User: My target is a putative DnaT-like domain-containing protein, possibly just one domain of it. How does the starting design sit against it?

Target: MSFTFLVEDGTGLTGATSYASVAEADAYLAQNIHVLPTWRTLPSTTKQALLAWASRYLDQRANWYGTRTKANSGLRWPRTGVRDLDGNAIGSTVVPREVKAATIEMARYLIAEDRSDDRSQDALKELQVDVIKLVFDNSYRLPEVPNEIQFILRGLGTISAGRPTHAKIVKA

Starting binder: DDDDYDPTMDRILIIFLRAVRAIMSGENYKPALEEAIRLVEEIIEEMEEEGEDEDDINFIKTMLEFYKAMLNQ

Reply: The binder has three helices. Helix 1 lies across target W53, Y57, L110 and L142, reaching T38 and L42 at its far end. Helix 3 covers target A49, A52, W53 and R56, while helix 2 makes lesser contact. Every structure and binding outcome here comes from computation, with no experiment behind it.

User: Can the binder variant with D10->S, L17->A and L39->V out-bind the starting design?

Reply: No, it is predicted to fall short, with no reliable pose. In helix 1, D10 forms a salt bridge with target R61 and touches L142, while L17 rests on target L110. L39, in helix 2, meets target V131. Losing charge and hydrophobic bulk could both hurt, but their effects cannot be separated.

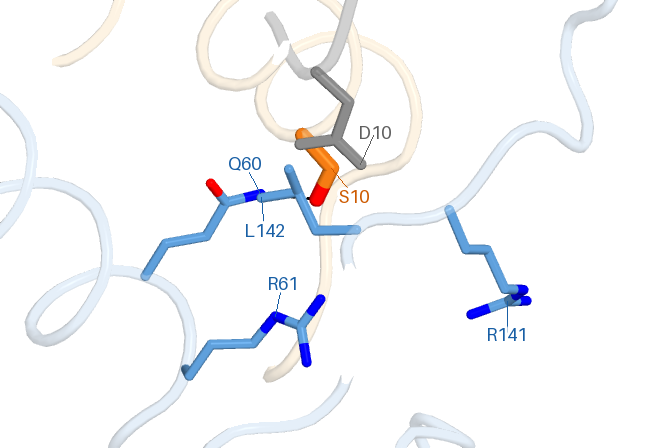
Binder D10->S near target R61 and L142, with the old side chain gray, the new one orange and target residues blue. Dashes in these pictures mark polar contacts in a single prediction; some don't hold up in repeat predictions, and the text doesn't count them.

User: Say whether Q73->F raises binding.

Reply: It doesn't; predicted binding is flat. The binder's last residue still touches target P43, but phenylalanine cannot keep glutamine's hydrogen bond to target T45. A new salt bridge between binder R21 and target D114 may compensate. The starting design remains the running best.

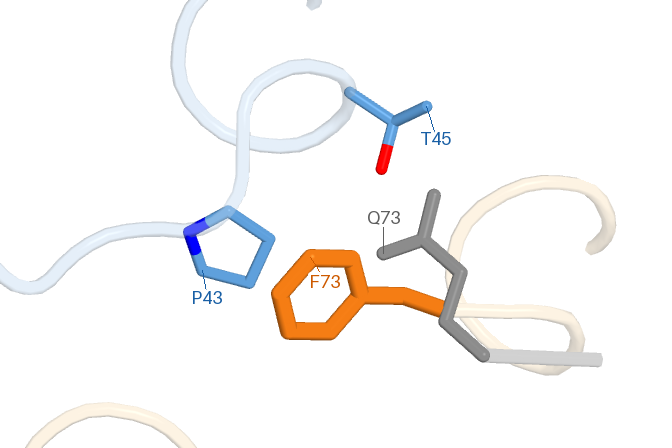
Binder Q73->F beside target P43 and T45.

User: Should L13->M be considered a gain-of-binding variant?

Reply: No, it is neutral in the prediction. This helix 1 position nestles against target W53, Y57 and L142. Flexible methionine keeps those neighbors and reaches target L110 as the pose shifts, so either hydrophobic chain seems to fit. L13 stays.

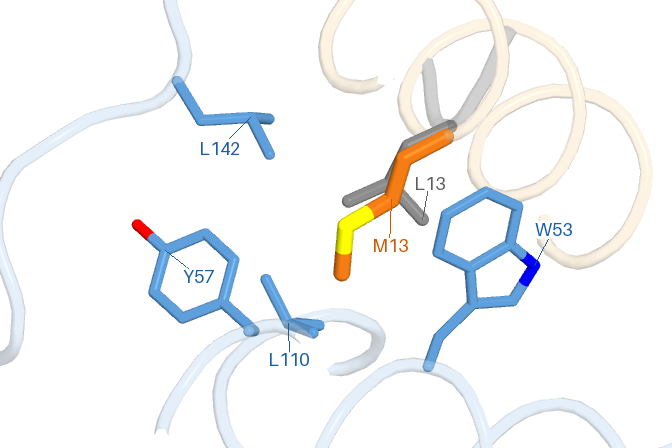
Binder L13->M among target W53, Y57, L110 and L142.

User: Does M63->F with Y67->M make the binder–target association less stable?

Reply: No, computed stability is about the same. In helix 3, F63 keeps methionine's contacts with target A49 and W53 but loses A52. Y67 only grazes target A49 and W53, and M67 finds no lasting partner. The patch seems to tolerate this hydrophobic exchange, which is not kept.

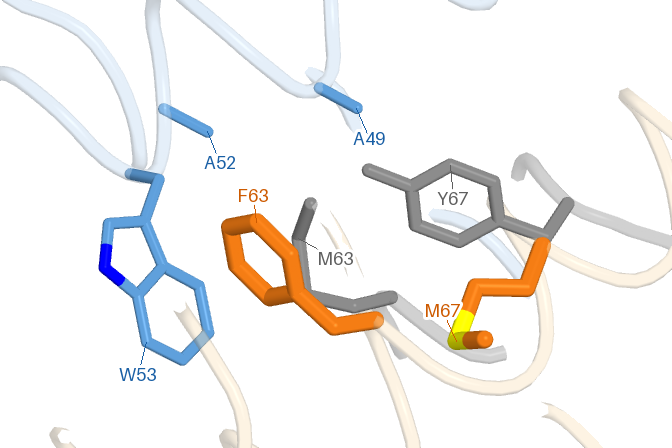
Binder M63->F and Y67->M near target A49, A52 and W53.

User: Can the variant with I12->L and I14->R out-bind the running best?

Reply: Yes, it is predicted to, and it becomes the running best. In helix 1, L12 lies against target W53 as isoleucine does. I14 touches target Y140 and L142, while R14 leans on Y140, where its long chain may pack and leave the charged tip exposed. The pose shifts, binder Y67 gains a hydrogen bond to target W53, and binder M24 leaves target I111. Neither mutation can take sole credit.

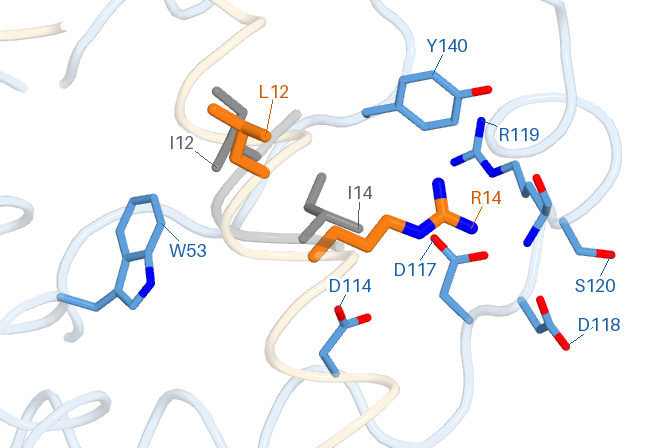
Binder I12->L and I14->R with target W53, D114, D118 and Y140, the old binder laid onto the new pose.

User: Say whether D10->W with F16->V raises binding.

Reply: It doesn't; it sharply lowers predicted binding and leaves the pose uncertain. Tryptophan cannot reproduce D10's salt bridge to target R61. Also in helix 1, F16 covers target A49, L50 and W53, a hydrophobic surface that valine is probably too small to fill. Either change could be responsible.

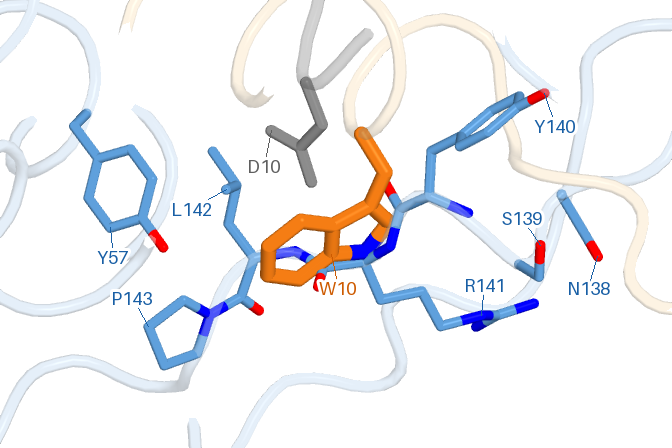
Binder D10->W near target Y57, R141 and L142, the variant laid onto the earlier pose.

User: Should the combination of F16->I, M24->L and E46->F be considered a gain-of-binding variant?

Reply: No, it is predicted to lose heavily, with no dependable placement. Binder M24 ordinarily meets target T38 and L42, while E46 in helix 2 has no steady partner. Removing F16's ring from target A49, L50 and W53 again accompanies a large loss, which suggests the ring matters, though it is never changed alone.

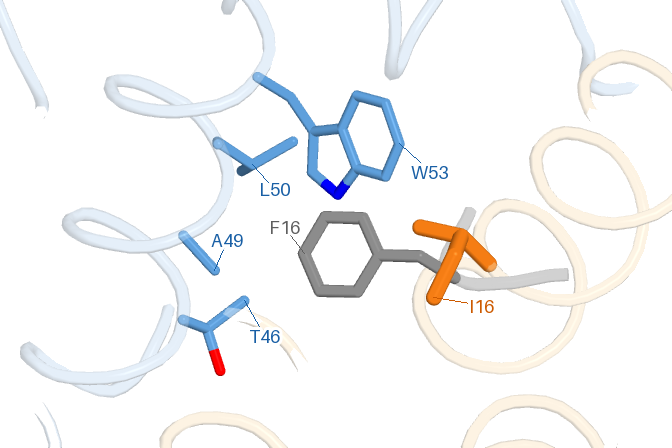
Binder F16->I near target A49, L50 and W53, the variant laid onto the earlier pose.

User: Does D56->I with F59->D make the association less stable?

Reply: Yes, it is predicted to be far less stable, and no convincing pose emerges. In helix 3, binder D56 pairs with target R56, and F59 sits against target A52, W53 and R56. The variant removes that acid and puts a charge where a ring packs, either of which could be costly.

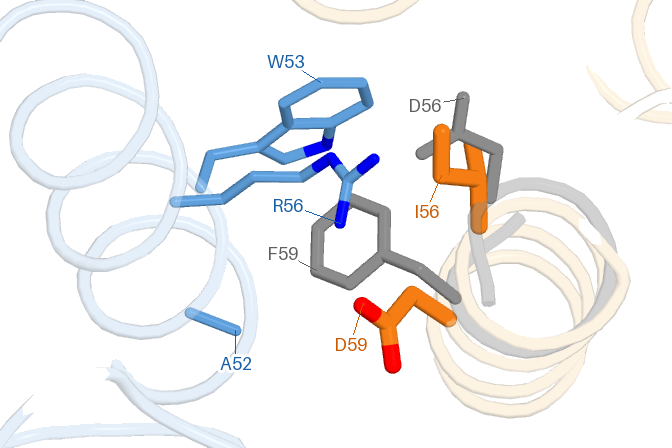
Binder D56->I and F59->D near target A52, W53 and R56, the variant laid onto the earlier pose.

User: Can the F59->W variant out-bind the running best?

Reply: Yes, the prediction says it can, so W59 is carried forward. Tryptophan keeps target W53 and R56 but gives up A52, and the shifted pose separates binder A69 from target F3. As the only mutation, it earns the credit. Its broader ring plausibly packs better against the target's tryptophan and arginine.

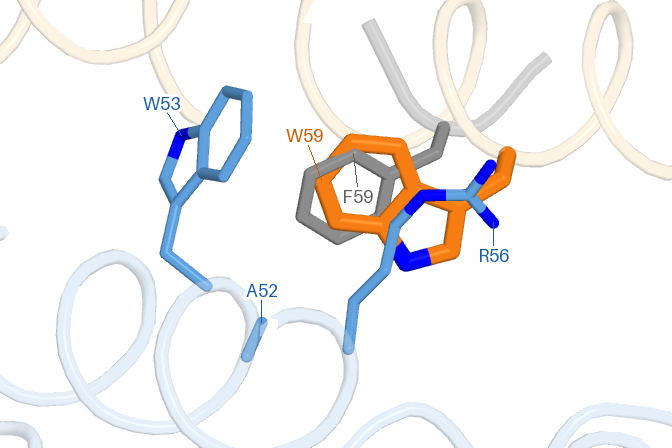
Binder F59->W beside target A52, W53 and R56.

User: Say whether W59->D raises binding.

Reply: It doesn't; computed binding drops steeply, and the binder has no trustworthy pose. Aspartate might seem a natural partner for target R56, but it cannot replace the ring's packing on that residue and W53. This position appears to need a broad aromatic surface more than a complementary charge.

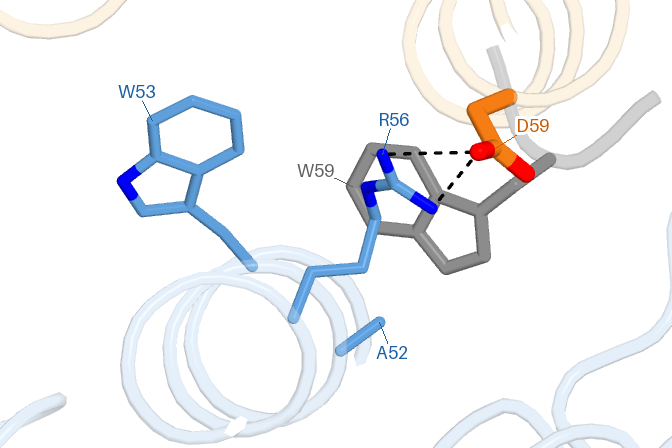
Binder W59->D beside target A52, W53 and R56.

User: Should the combination of Y5->N, L13->W and R14->Y be considered a gain-of-binding variant?

Reply: No, it suffers a large predicted loss, with its placement unresolved. In the running best, loop residue Y5 touches target R141, and L13 fits among target W53, Y57 and L142. R14 now lies along target Y140 and L142, hydrogen bonding to Y140 and the R141 backbone. Tryptophan may crowd a site that accepts methionine, but the other mutations could also contribute.

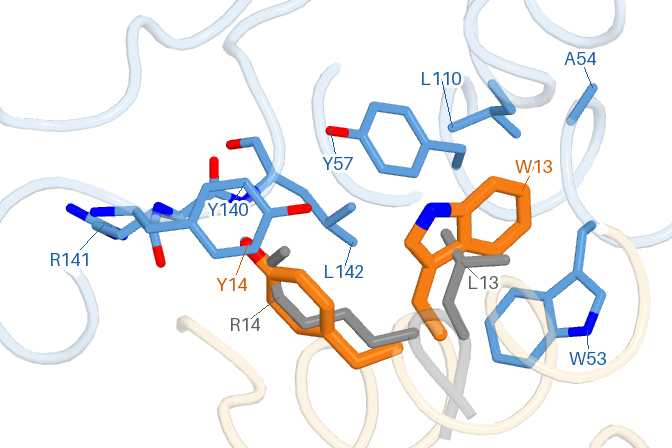
Binder L13->W and R14->Y near target W53, Y57, Y140 and L142, the variant laid onto the earlier pose.

User: Does A19->G make the association less stable?

Reply: Yes, it is less stable in the model. Neither residue keeps a steady hold on the target, yet the pose shifts, binder R18 meets target D130, and binder Y67 loses its hydrogen bond to target W53. Glycine may loosen helix 1 and disturb the interface indirectly. A19 stays.

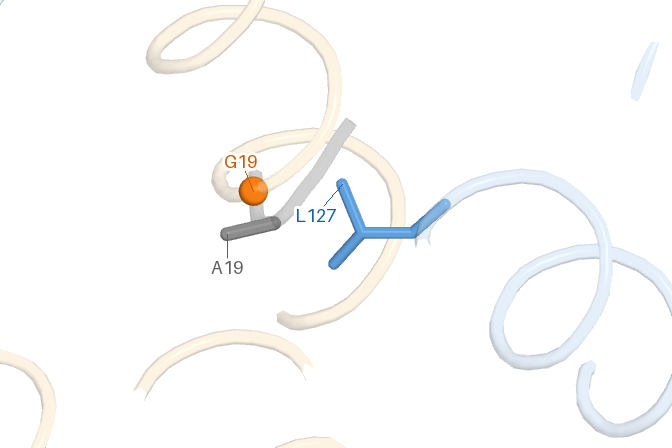
Binder A19->G near target L127, the old binder laid onto the new pose.

User: Can the R38->A variant out-bind the running best?

Reply: No, the prediction is a tie, so R38 stays. This helix 2 position makes no lasting target contact with either side chain. The pose shifts and binder R14 loses its hydrogen bond to target Y140, which suggests that bond is dispensable.

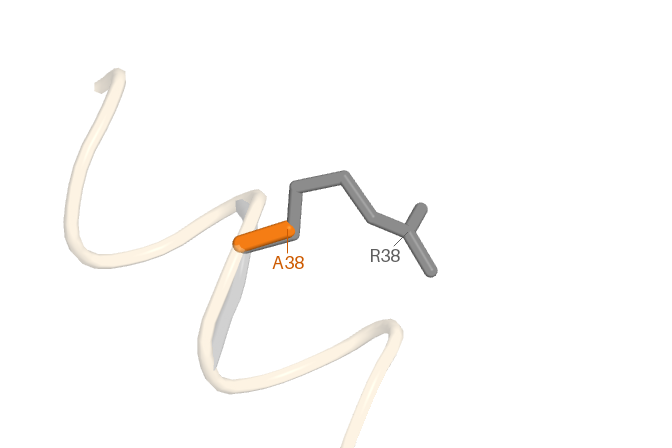
Binder R38->A with no target residue close enough to draw, the old binder laid onto the new pose.

User: Say whether M24->I, E49->A and F66->L together raise binding.

Reply: They do, by a large predicted margin, giving a new running best. I24 keeps methionine's contacts with target T38 and L42. Binder position 49, in helix 2, has no steady partner before or after. In helix 3, L66 retains target Q48 and A49 but lets go of F5.

As the pose shifts, binder N58 reaches target F3 and binder T62 reaches target T4. Binder M9 and D56 part from target R56, and binder E65 from target F3. The smaller leucine may let helix 3 settle differently against the target's N-terminal segment, but no mutation is isolated.

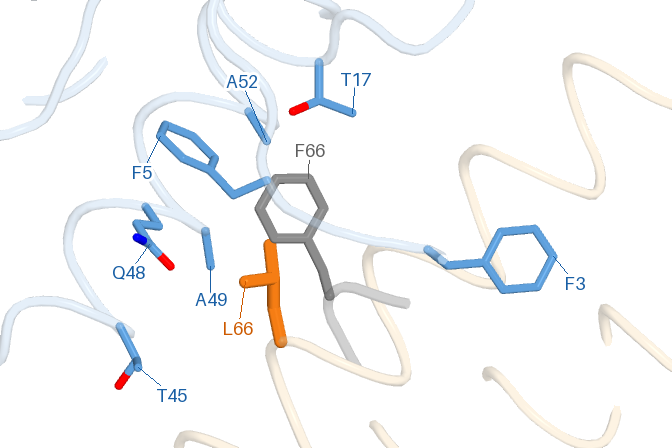
Binder F66->L near target F3, F5, Q48 and A49.

User: Should K30->R be considered a gain-of-binding variant?

Reply: No, modelled binding is neutral, and K30 stays. The mutation preserves a positive charge in helix 2, where neither residue engages the target consistently. A new contact between binder Y5 and target P164 brings no evident benefit.

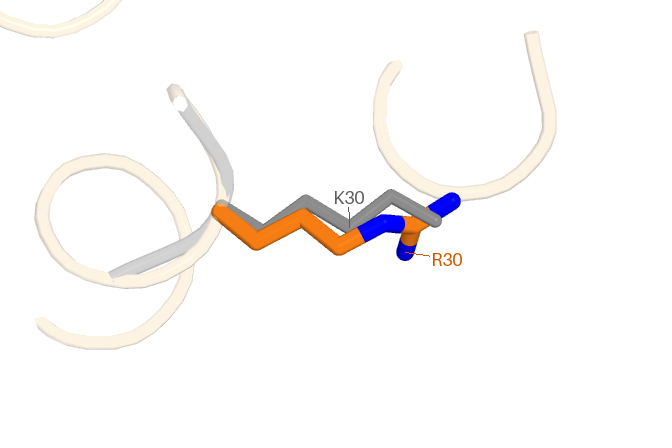
Binder K30->R with no target residue close enough to draw, the old binder laid onto the new pose.

User: Does D55->G make the association less stable?

Reply: No, expected stability is about the same. This helix 3 position lacks a steady target partner either way. Binder P7 meets target Y140, and binder D10 and D56 regain salt bridges to target R61 and R56, respectively. The contacts don't explain why this brings no gain, and the running best stands.

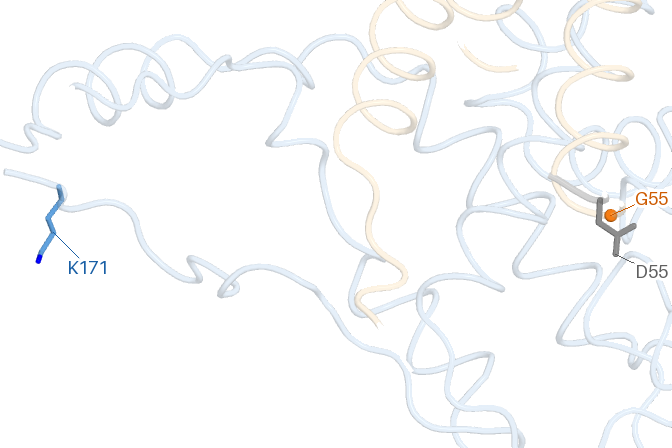
Binder D55->G near target K171.

User: Can the variant with D55->G and A69->K out-bind the running best?

Reply: No, they are predicted to tie. G55 again has no steady partner, and K69, late in helix 3, only brushes target T45, as alanine does. Binder D56 pairs with target R56, and binder W59 adds target T17 and A52. Lysine seems too peripheral here to help, and neither mutation is kept.

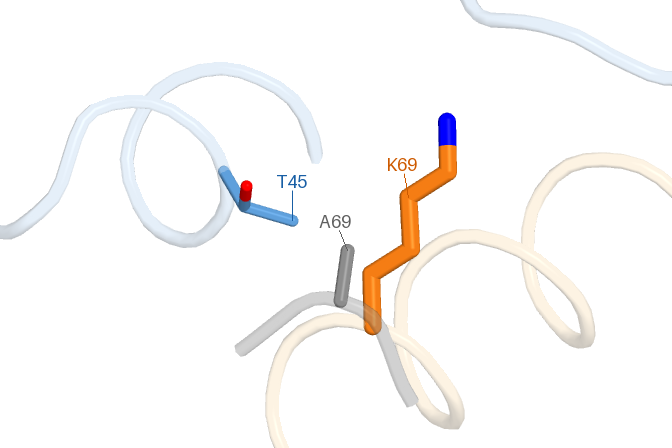
Binder A69->K beside target T45.

User: Which design is best overall?

Reply: The one carrying I12->L, I14->R, M24->I, E49->A, F59->W and F66->L. It is predicted to bind far better than the start, with a confidently modelled interface.

Final binder: DDDDYDPTMDRLLRIFLRAVRAIISGENYKPALEEAIRLVEEIIEEMEAEGEDEDDINWIKTMLELYKAMLNQ

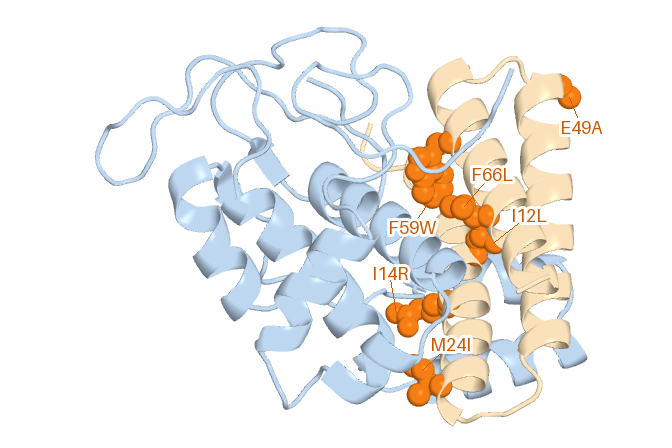
The final complex, with the target pale blue, the binder pale orange and side chains that differ from the start as orange spheres.

User: What does this target want from a binder?

Reply: The predictions favor hydrophobic packing around target W53, supplied by binder L12, L13, F16, W59 and M63. The clearest preference is for an aromatic at binder 59, against target W53 and R56, with tryptophan ahead of phenylalanine. Position 13 accepts leucine or methionine, and position 16 probably needs its ring.

Around that center, the favored design has R14 along target Y140 and L142, L17 on target L110, I24 on target T38 and L42, and L66 on target Q48 and A49. The evidence for these comes from combined mutations.

The predictions argue against aspartate at binder 59 and glycine at 19 and, less certainly, against shrinking 16, putting tryptophan at 13 or replacing D10. Substitutions at peripheral binder positions 30, 38, 55, 69 and 73 bring no predicted gain, even when extra salt bridges appear.